The starting design is a nanobody, a small single-domain antibody of 119 residues. It is aimed at a methyltransferase, the kind of enzyme that moves methyl groups between molecules, whose sequence comes from a viral metagenome and may be just one domain of the protein. Nanobodies usually grip a target with three loops, CDR1, CDR2 and CDR3. Here those loops offer a mix of serines, aromatic rings and charged side chains, but the model finds no placement of the starting design that it trusts, so none of its residues can yet be given a partner on the target. Every structure and every verdict below is computed; nothing has been tested in the lab. Residues are numbered straight along each chain shown, not by an antibody scheme.

The target: MKMEGQYTFNNWYIPQRMMDGINRYLDYGVIPGGFLQAVICNDLMEAACRADIENRNNLPAFVAFFYHHTPSGCWGSQEKMLAWHERGGLTCN
The starting nanobody: QVQLQESGGGLVQAGGSLRLSCAASGSDSSFYAMGWYRQAPGKLRELVAAIRFTGVTKYADSVKGRFTISRDNAKNTVYLQMNSLKAEDTAVYYCNAKSSRRGKDYDYWGQGTQVTVSS

Backbone model:
Amino acid sequence: MKMEGQYTFNNWYIPQRMMDGINRYLDYGVIPGGFLQAVICNDLMEAACRADIENRNNLPAFVAFFYHHTPSGCWGSQEKMLAWHERGGLTCN
Amino acid sequence: QVQLQESGGGLVQAGGSLRLSCAASGSDSSFYAMGWYRQAPGKLRELVAAIRFTGVTKYADSVKGRFTISRDNAKNTVYLQMNSLKAEDTAVYYCNAKSSRRGKDYDYWGQGTQVTVSS
């Protein structure tokens, strides 16, 4: 049964436990833990090294989610992440 | 080219219900947010409800508990279930969709659908 808000990309998925951190970052600019920071900052090596086994096996879903389904200003570099944090995130408007 | 097509508007008595639908068509299928705005004569356009790709919702205070927004990501369609309608809900309702692609953000609007609540 497909859960509301669960993201899938091909056979990969974002574990639902990770969605609270993603949503706080998107909505309010709250800087997440090191794995998600590495994903947001486009740091493949750090993301792979910081991921637990489930997140590492699903890394393509995290990448696709930010690339396709979030505002372009919230990901891609540390500078963008910090600017997103400073502005306080997205208001859905 | 993205087009948003609203449907489901009309005339309804106070206390009644309507369900609005908005389907997005065109070359791009992924919208990080979709929603509904409304504009009554002589008033500014205001947010009614929005839903992100992840299912996170936001509502105007005036509609909380009466309206429910939902989306079908596979169909790029957003719905607004409007219950317990009041005369004050009379307005043109506009669908909005927001996408991000190749570092650019895009903001799309429908032409609007009239909702009229008679008392």

The first mutant is A50G + R102N. Ala50 sits at the start of CDR2 and Arg102 in the middle of CDR3. G removes a methyl group, and N swaps a long positive side chain for a short neutral one. With no trusted pose, neither old residue has a known contact. The calculation is indifferent, rating the mutant about level with the starting design, which stays the working design. There is still no dependable pose, so the contacts offer no explanation.

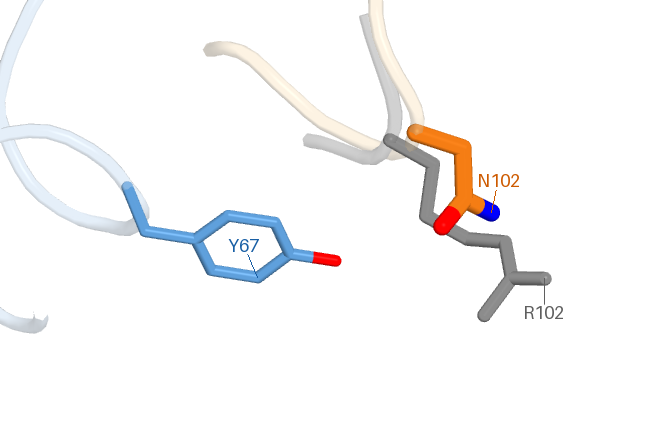
Close-up of R102N, with the old side chain in gray, the new one in orange and the target's Tyr67 in blue. Only one of the repeated predictions is pictured each time, with dashes for its possible hydrogen bonds; some don't hold up in repeat predictions, and the text doesn't count them.

Next comes Y32H + F53H + R102M. Tyr32 is in CDR1 and Phe53 in CDR2, and both aromatic rings become histidine, while Arg102 becomes an uncharged methionine. Again, no old contacts can be assigned. This mutant is predicted to bind worse, and the working design is unchanged. Histidine is more polar than the rings it replaces, which may matter, but without a reliable pose the three replacements can't be told apart.

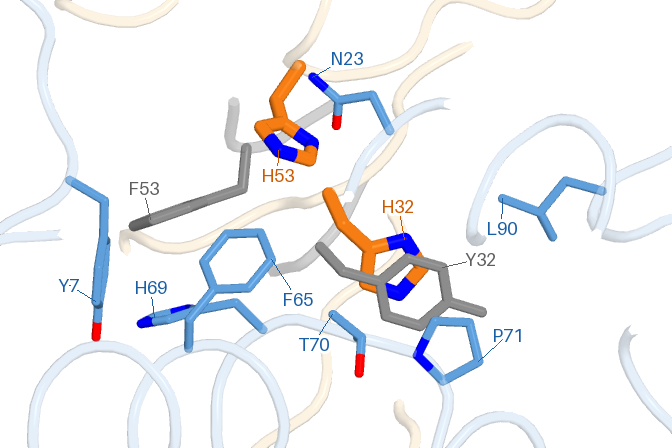
Close-up of Y32H and F53H, with the target's Asn23, Phe65, His69, Thr70, Pro71 and Leu90 among the residues drawn.

F53A tests Phe53 alone, cutting the CDR2 ring back to a single methyl group. What the ring touches at this stage is unknown. The mutant comes out about even with the working design, so the replacement is not carried forward. The model still commits to no pose, and the contacts can't say why losing a whole ring costs so little here.

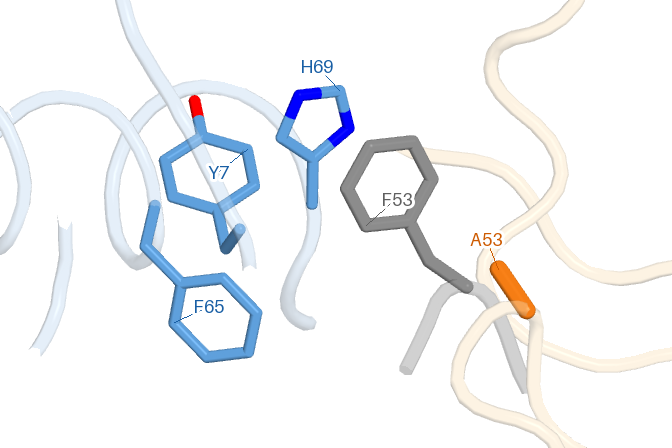
Close-up of F53A, with the target's Tyr7, Phe65 and His69.

R52T is also a single replacement. Arg52, in CDR2, is long and positively charged; threonine is short, neutral and still polar. The arginine has no contact that can be trusted. The calculation strongly favors this mutant, which becomes the working design. A confident pose now appears, in which the binder's Thr52 hydrogen-bonds to the target's Asp27 and packs against Asp27 and Leu90. A likely reason is that threonine is compact yet offers both a hydroxyl for the acid and a methyl group for the leucine.

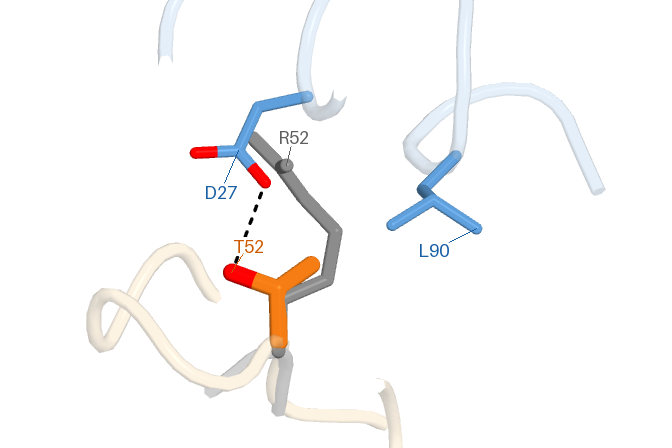
Close-up of R52T, with the old binder laid onto the new pose beside the target's Asp27 and Leu90.

With a pose in hand, old contacts can be named. Y32V + S100V changes two of them. The binder's Tyr32 lies against the target's Pro71 and Leu90, while Ser100, in CDR3, packs on His69 and Thr70 and its side chain hydrogen-bonds to the backbone of Thr70. The pair is predicted to bind much worse, and the working design stands. The model no longer settles on a pose, so there are no new contacts to read. Valine has neither an aromatic ring nor a hydrogen-bonding side chain, so both sites probably lose something useful.

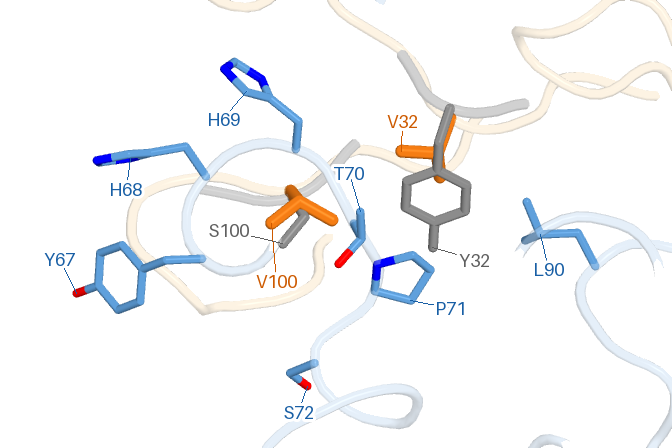
Close-up of Y32V and S100V, with the target's His69, Thr70, Pro71 and Leu90 among the residues drawn.

S30D + F31N + G103K spans two loops. In CDR1, the binder's Ser30 packs on the target's Met1, and Phe31 only grazes it. In CDR3, Gly103 shares a backbone-to-backbone hydrogen bond with Tyr67. The replacements bring a negative charge, a smaller polar group and a long positive chain. Together they are predicted to destabilize the complex severely, and none is kept. The trusted pose is gone. One plausible cause is the lysine, which puts bulk where glycine has no side chain at all, but this mutant can't separate the three.

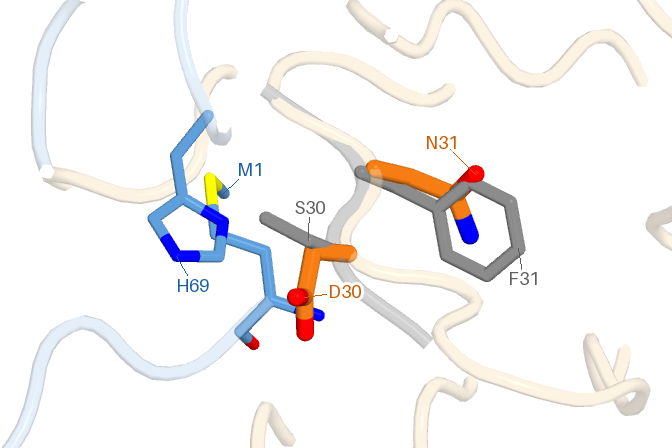
Close-up of S30D and F31N, with the mutant laid onto the working design's pose near the target's Met1 and His69.

G103L looks at that glycine by itself. Gly103 still has its backbone hydrogen bond with the target's Tyr67, and leucine adds a bulky, greasy side chain. The calculation disfavors the mutant heavily, and the working design keeps its glycine. No dependable pose remains. Since this is a lone replacement, the loss belongs to it, and the added bulk close to Tyr67 is the simplest explanation.

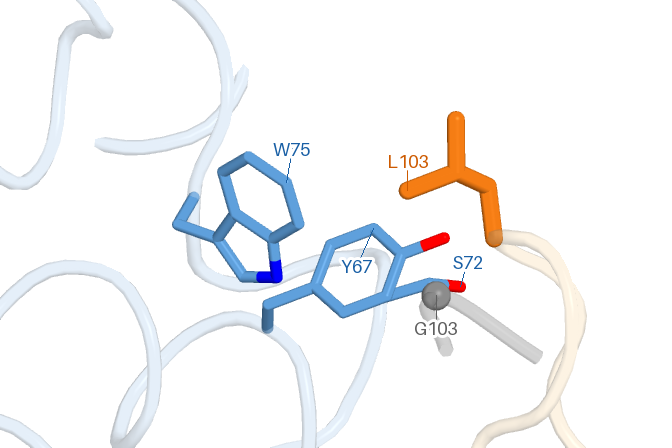
Close-up of G103L, with the target's Tyr67, Ser72 and Trp75.

Y32F + S100T is gentler. Phenylalanine is tyrosine without its hydroxyl, and threonine is serine with an extra methyl group. The old contacts are Tyr32 on the target's Pro71 and Leu90, and Ser100 on His69 and Thr70, with its hydrogen bond to the backbone of Thr70. The mutant is predicted to bind worse, though not drastically, and is set aside. A pose survives but shifts: Phe32 now packs on His69, Thr70 and Pro71, Thr100 touches only His68, and Thr52 loses its contacts with Asp27. The extra methyl at 100 may crowd a tight spot, although the pair leaves that unproven.

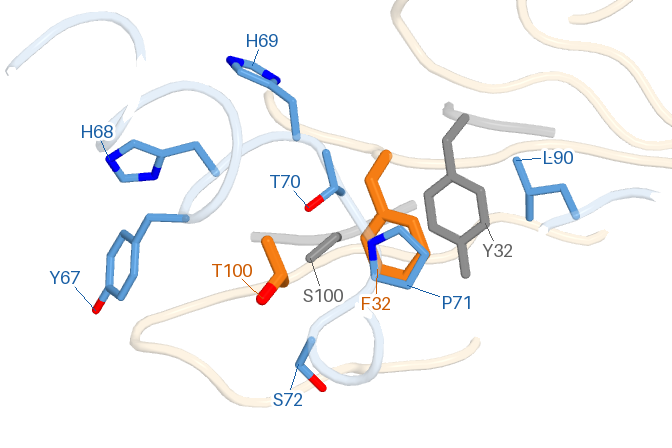
Close-up of Y32F and S100T, with the target's His68, His69, Thr70, Pro71 and Leu90 among the residues drawn.

S29D + Y32K + S100G goes further. Ser29, in CDR1, has no steady contact with the target; Tyr32 and Ser100 keep the roles just described. The replacements add a negative charge, trade a ring for a flexible positive chain, and strip a side chain away. This mutant is predicted to bind far worse, so the working design remains as it was. No trusted pose is left. Glycine has no side chain with which to make the bond to Thr70, and lysine has no ring to lay on Pro71, so either loss could contribute.

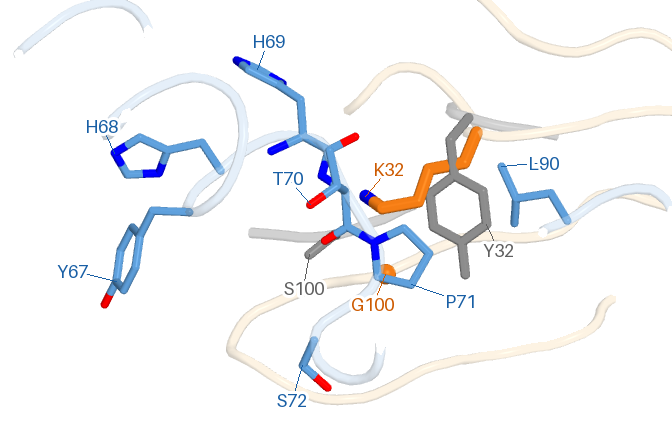
Close-up of Y32K and S100G, with the target's His69, Thr70, Pro71 and Leu90 among the residues drawn.

T54F + R101E returns to CDR2. The binder's Thr54 packs on the target's Met3 and Asn23 and hydrogen-bonds to Asp27. Arg101, in CDR3, makes only slight contact with Tyr67 and His68. Phenylalanine is large and nonpolar, and glutamate reverses the arginine's charge. The calculation disfavors the mutant by a wide margin, and both replacements are dropped. The pose is lost again. Phenylalanine's side chain can't hydrogen-bond to Asp27, which fits the result, though the charge reversal came along with it.

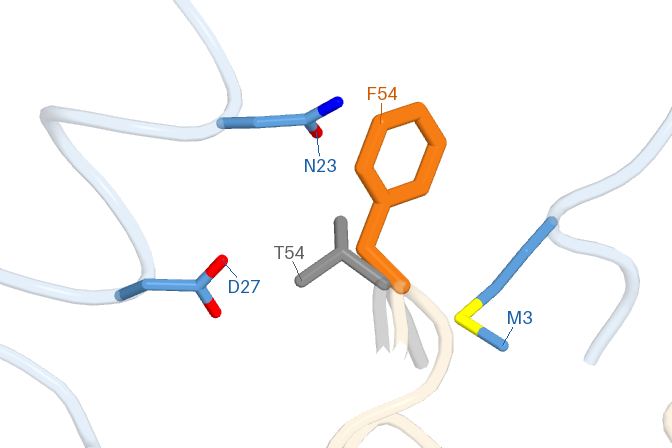
Close-up of T54F, with the mutant laid onto the working design's pose near the target's Met3, Asn23 and Asp27.

Y32V + T52S + R102E touches all three loops. Tyr32 packs on the target's Pro71 and Leu90, Thr52 bonds to Asp27 and packs on Asp27 and Leu90, and Arg102 packs on Tyr67 and His68. Here the ring is lost, the threonine gives up its methyl group, and the arginine becomes an acid. The complex is predicted to be greatly destabilized, and the working design holds. The model offers no confident pose. Losing the ring at 32 is a reasonable suspect, but the blame can't be divided among the three.

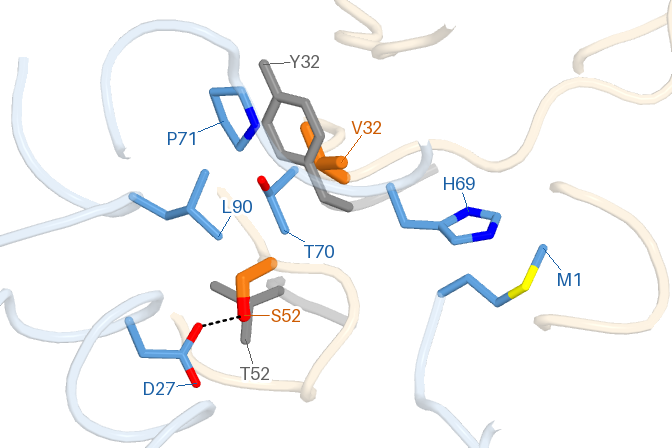
Close-up of Y32V and T52S, with the target's Asp27, Thr70, Pro71 and Leu90 among the residues drawn.

Y32F + T54S makes two small trims. Tyr32 loses its hydroxyl, having packed on the target's Pro71 and Leu90. Thr54 loses its methyl group, having packed on Met3 and Asn23 and bonded to Asp27. This mutant is predicted to bind better, and both replacements are carried forward. Phe32 keeps Pro71 and Leu90 and adds Thr70. Ser54 gives up Met3 but holds on to Asn23 and the hydrogen bond to Asp27. A ring without a polar group may suit the greasy surface of Pro71 and Leu90, though the gain belongs to the pair.

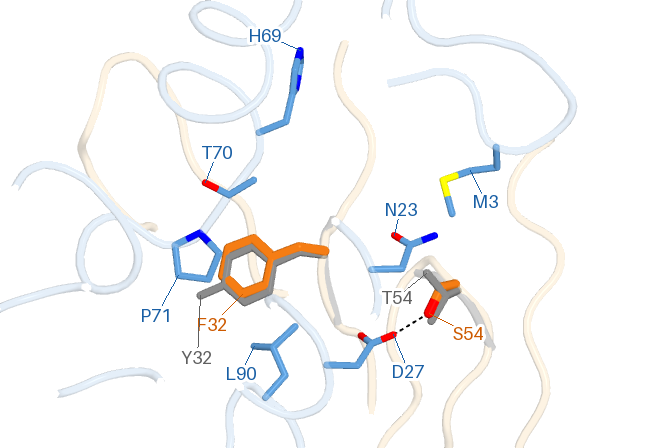
Close-up of Y32F and T54S, with the target's Asn23, Asp27, Thr70, Pro71 and Leu90 among the residues drawn.

R101V + D105V puts two valines into CDR3. Arg101 still only brushes the target's Tyr67 and His68. Asp105 does much more, packing on Pro71 and Ser72 and hydrogen-bonding to both the backbone and the side chain of Ser72. The pair is predicted to bind much worse, and neither valine is kept. No reliable pose remains. Valine's side chain can't form hydrogen bonds, so the lost link to Ser72 is the likelier cause.

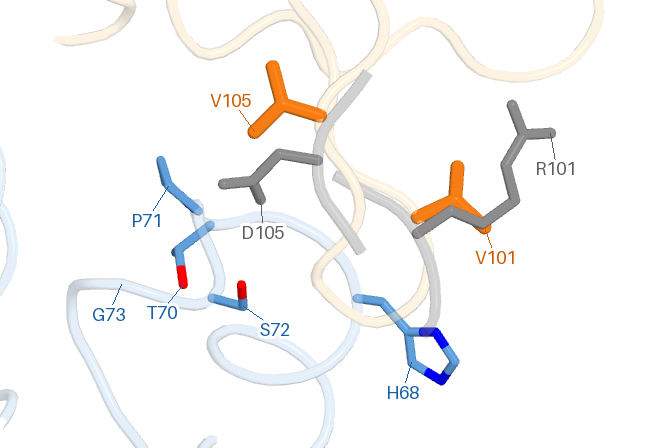
Close-up of R101V and D105V, with the target's His68, Pro71 and Ser72 among the residues drawn.

F32L + G103M keeps both positions nonpolar. Phe32 packs on the target's Thr70, Pro71 and Leu90, and Gly103 has its backbone bond with Tyr67. Leucine replaces a flat ring with a branched chain, and methionine gives the glycine position a long side chain. The calculation strongly disfavors the mutant, and the working design is untouched. The pose disappears. Bulk at 103 is a probable culprit, while the effect of leucine at 32 stays uncertain.

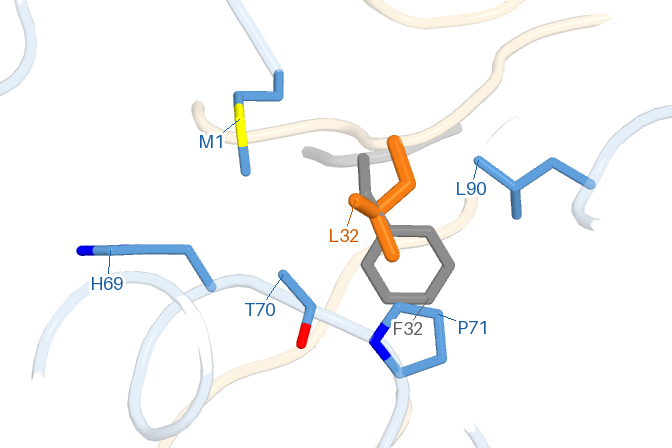
Close-up of F32L, with the target's Thr70, Pro71 and Leu90 among the residues drawn.

A33L + S99A + R101S works mostly away from the contact surface. Ala33, in CDR1, and Ser99, in CDR3, have no steady contact with the target, and Arg101 has its light touch on Tyr67 and His68. One residue grows, one loses a hydroxyl, and one gives up its length and charge. The mutant is predicted to bind better, and all three replacements join the working design. The contacts hardly explain it: positions 33 and 99 still make no steady contact, and Ser101 grazes the same two residues.

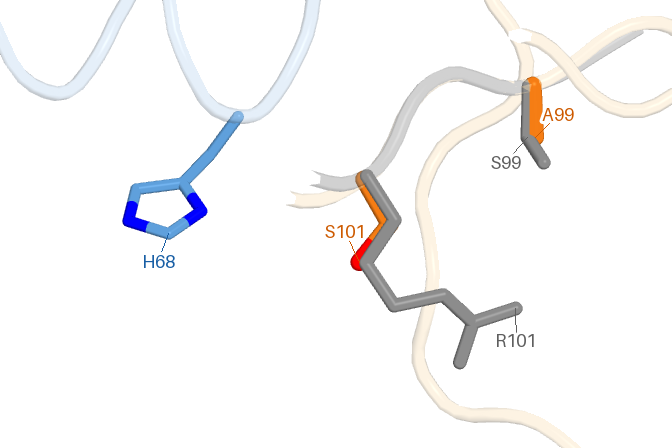
Close-up of S99A and R101S, with the target's His68.

F53T + S54D + S100P alters three contact residues. Phe53 packs on the target's Met1, Lys2 and Met3. Ser54 packs on Asn23 and bonds to Asp27. Ser100 packs on His69 and Thr70 and bonds to the backbone of Thr70. The mutant is predicted to bind worse, and the working design stays in place. Thr53 reaches only Met3, Asp54 sits near the like-charged Asp27, and Pro100 still packs but loses its hydrogen bond. The CDR3 contacts of Arg102 and Gly103 with Tyr67 vanish too. Repulsion between the two acids is a likely part of the cost.

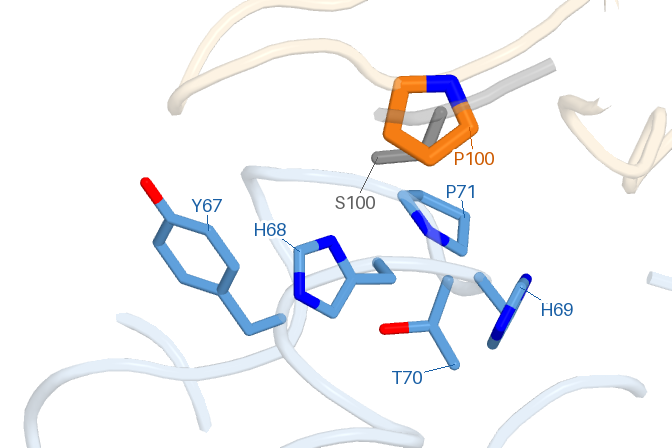
Close-up of S100P, with the target's Tyr67, His68, His69, Thr70 and Pro71.

S30T + S54H + V56M enlarges three side chains. Ser30 packs on the target's Met1 and hydrogen-bonds to His69; Ser54 has its contacts with Asn23 and Asp27; Val56, in CDR2, packs on Asp27, Tyr28 and Thr91. This mutant is predicted to bind far worse, and none of the three is adopted. Yet the pose largely holds. His54 even bonds to both Asn23 and Asp27, while Thr30 loses the bond to His69 and Met56 loses Thr91. Those losses look too small to account for so large a drop.

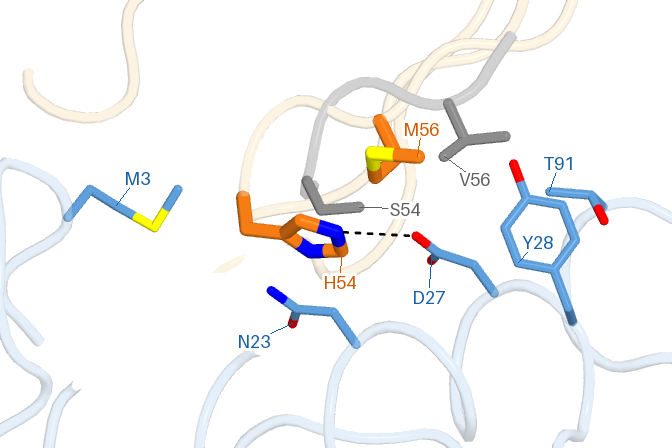
Close-up of S54H and V56M, with the target's Asn23, Asp27, Tyr28 and Thr91 among the residues drawn.

The overall best is therefore the working design that took in A33L + S99A + R101S, on top of R52T and Y32F + T54S. It is predicted to bind far better than the starting nanobody, with moderate confidence in its interface.

The final design: QVQLQESGGGLVQAGGSLRLSCAASGSDSSFFLMGWYRQAPGKLRELVAAITFSGVTKYADSVKGRFTISRDNAKNTVYLQMNSLKAEDTAVYYCNAKASSRGKDYDYWGQGTQVTVSS

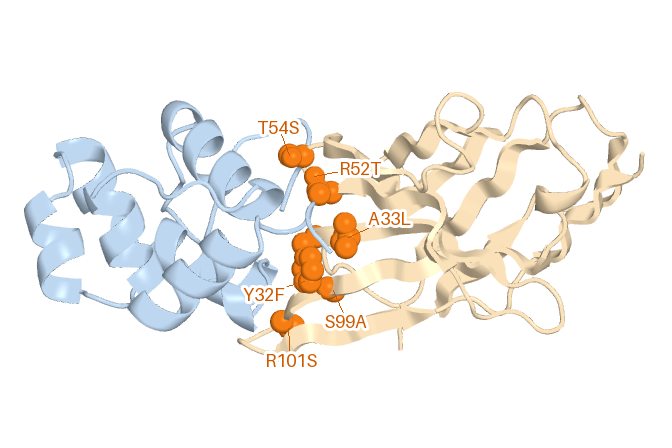
The whole final complex, with the target in pale blue, the binder in pale orange, and the side chains that differ from the start as orange spheres.

What does this target want from a binder? The predictions favor small polar side chains in CDR2 facing the target's Asp27. Threonine at 52 has the clearest support, since R52T was tried alone. At 54, threonine and serine both work, while phenylalanine, aspartate and histidine all appear in losing mutants. A second acid beside Asp27 is best avoided, and histidine shows that keeping the hydrogen bond isn't enough.

At 32, an aromatic ring suits the patch formed by the target's Pro71 and Leu90. Tyrosine and phenylalanine both serve, whereas valine, lysine and leucine occur only in mutants that fare much worse, always with partners. Phe53 covers the target's Met1, Lys2 and Met3, but its value is less certain: alanine made no difference before there was a trusted pose, and threonine lost only in company.

In CDR3, glycine at 103 is the firmest lesson, because leucine alone is heavily disfavored there, and lysine and methionine also fail in combination. Serine at 100 looks well matched to the backbone of Thr70, as every replacement tried there sits in a losing mutant. Asp105, with its hydrogen bonds to Ser72, seems worth keeping, on the evidence of one paired replacement. Ser30 and Val56 likewise look best left small. Position 101 accepts serine, and its light contact suggests it matters less, though glutamate and valine there each came with a loss. The gain shared by 33, 99 and 101 is a reminder that predicted improvements don't always show up as new contacts.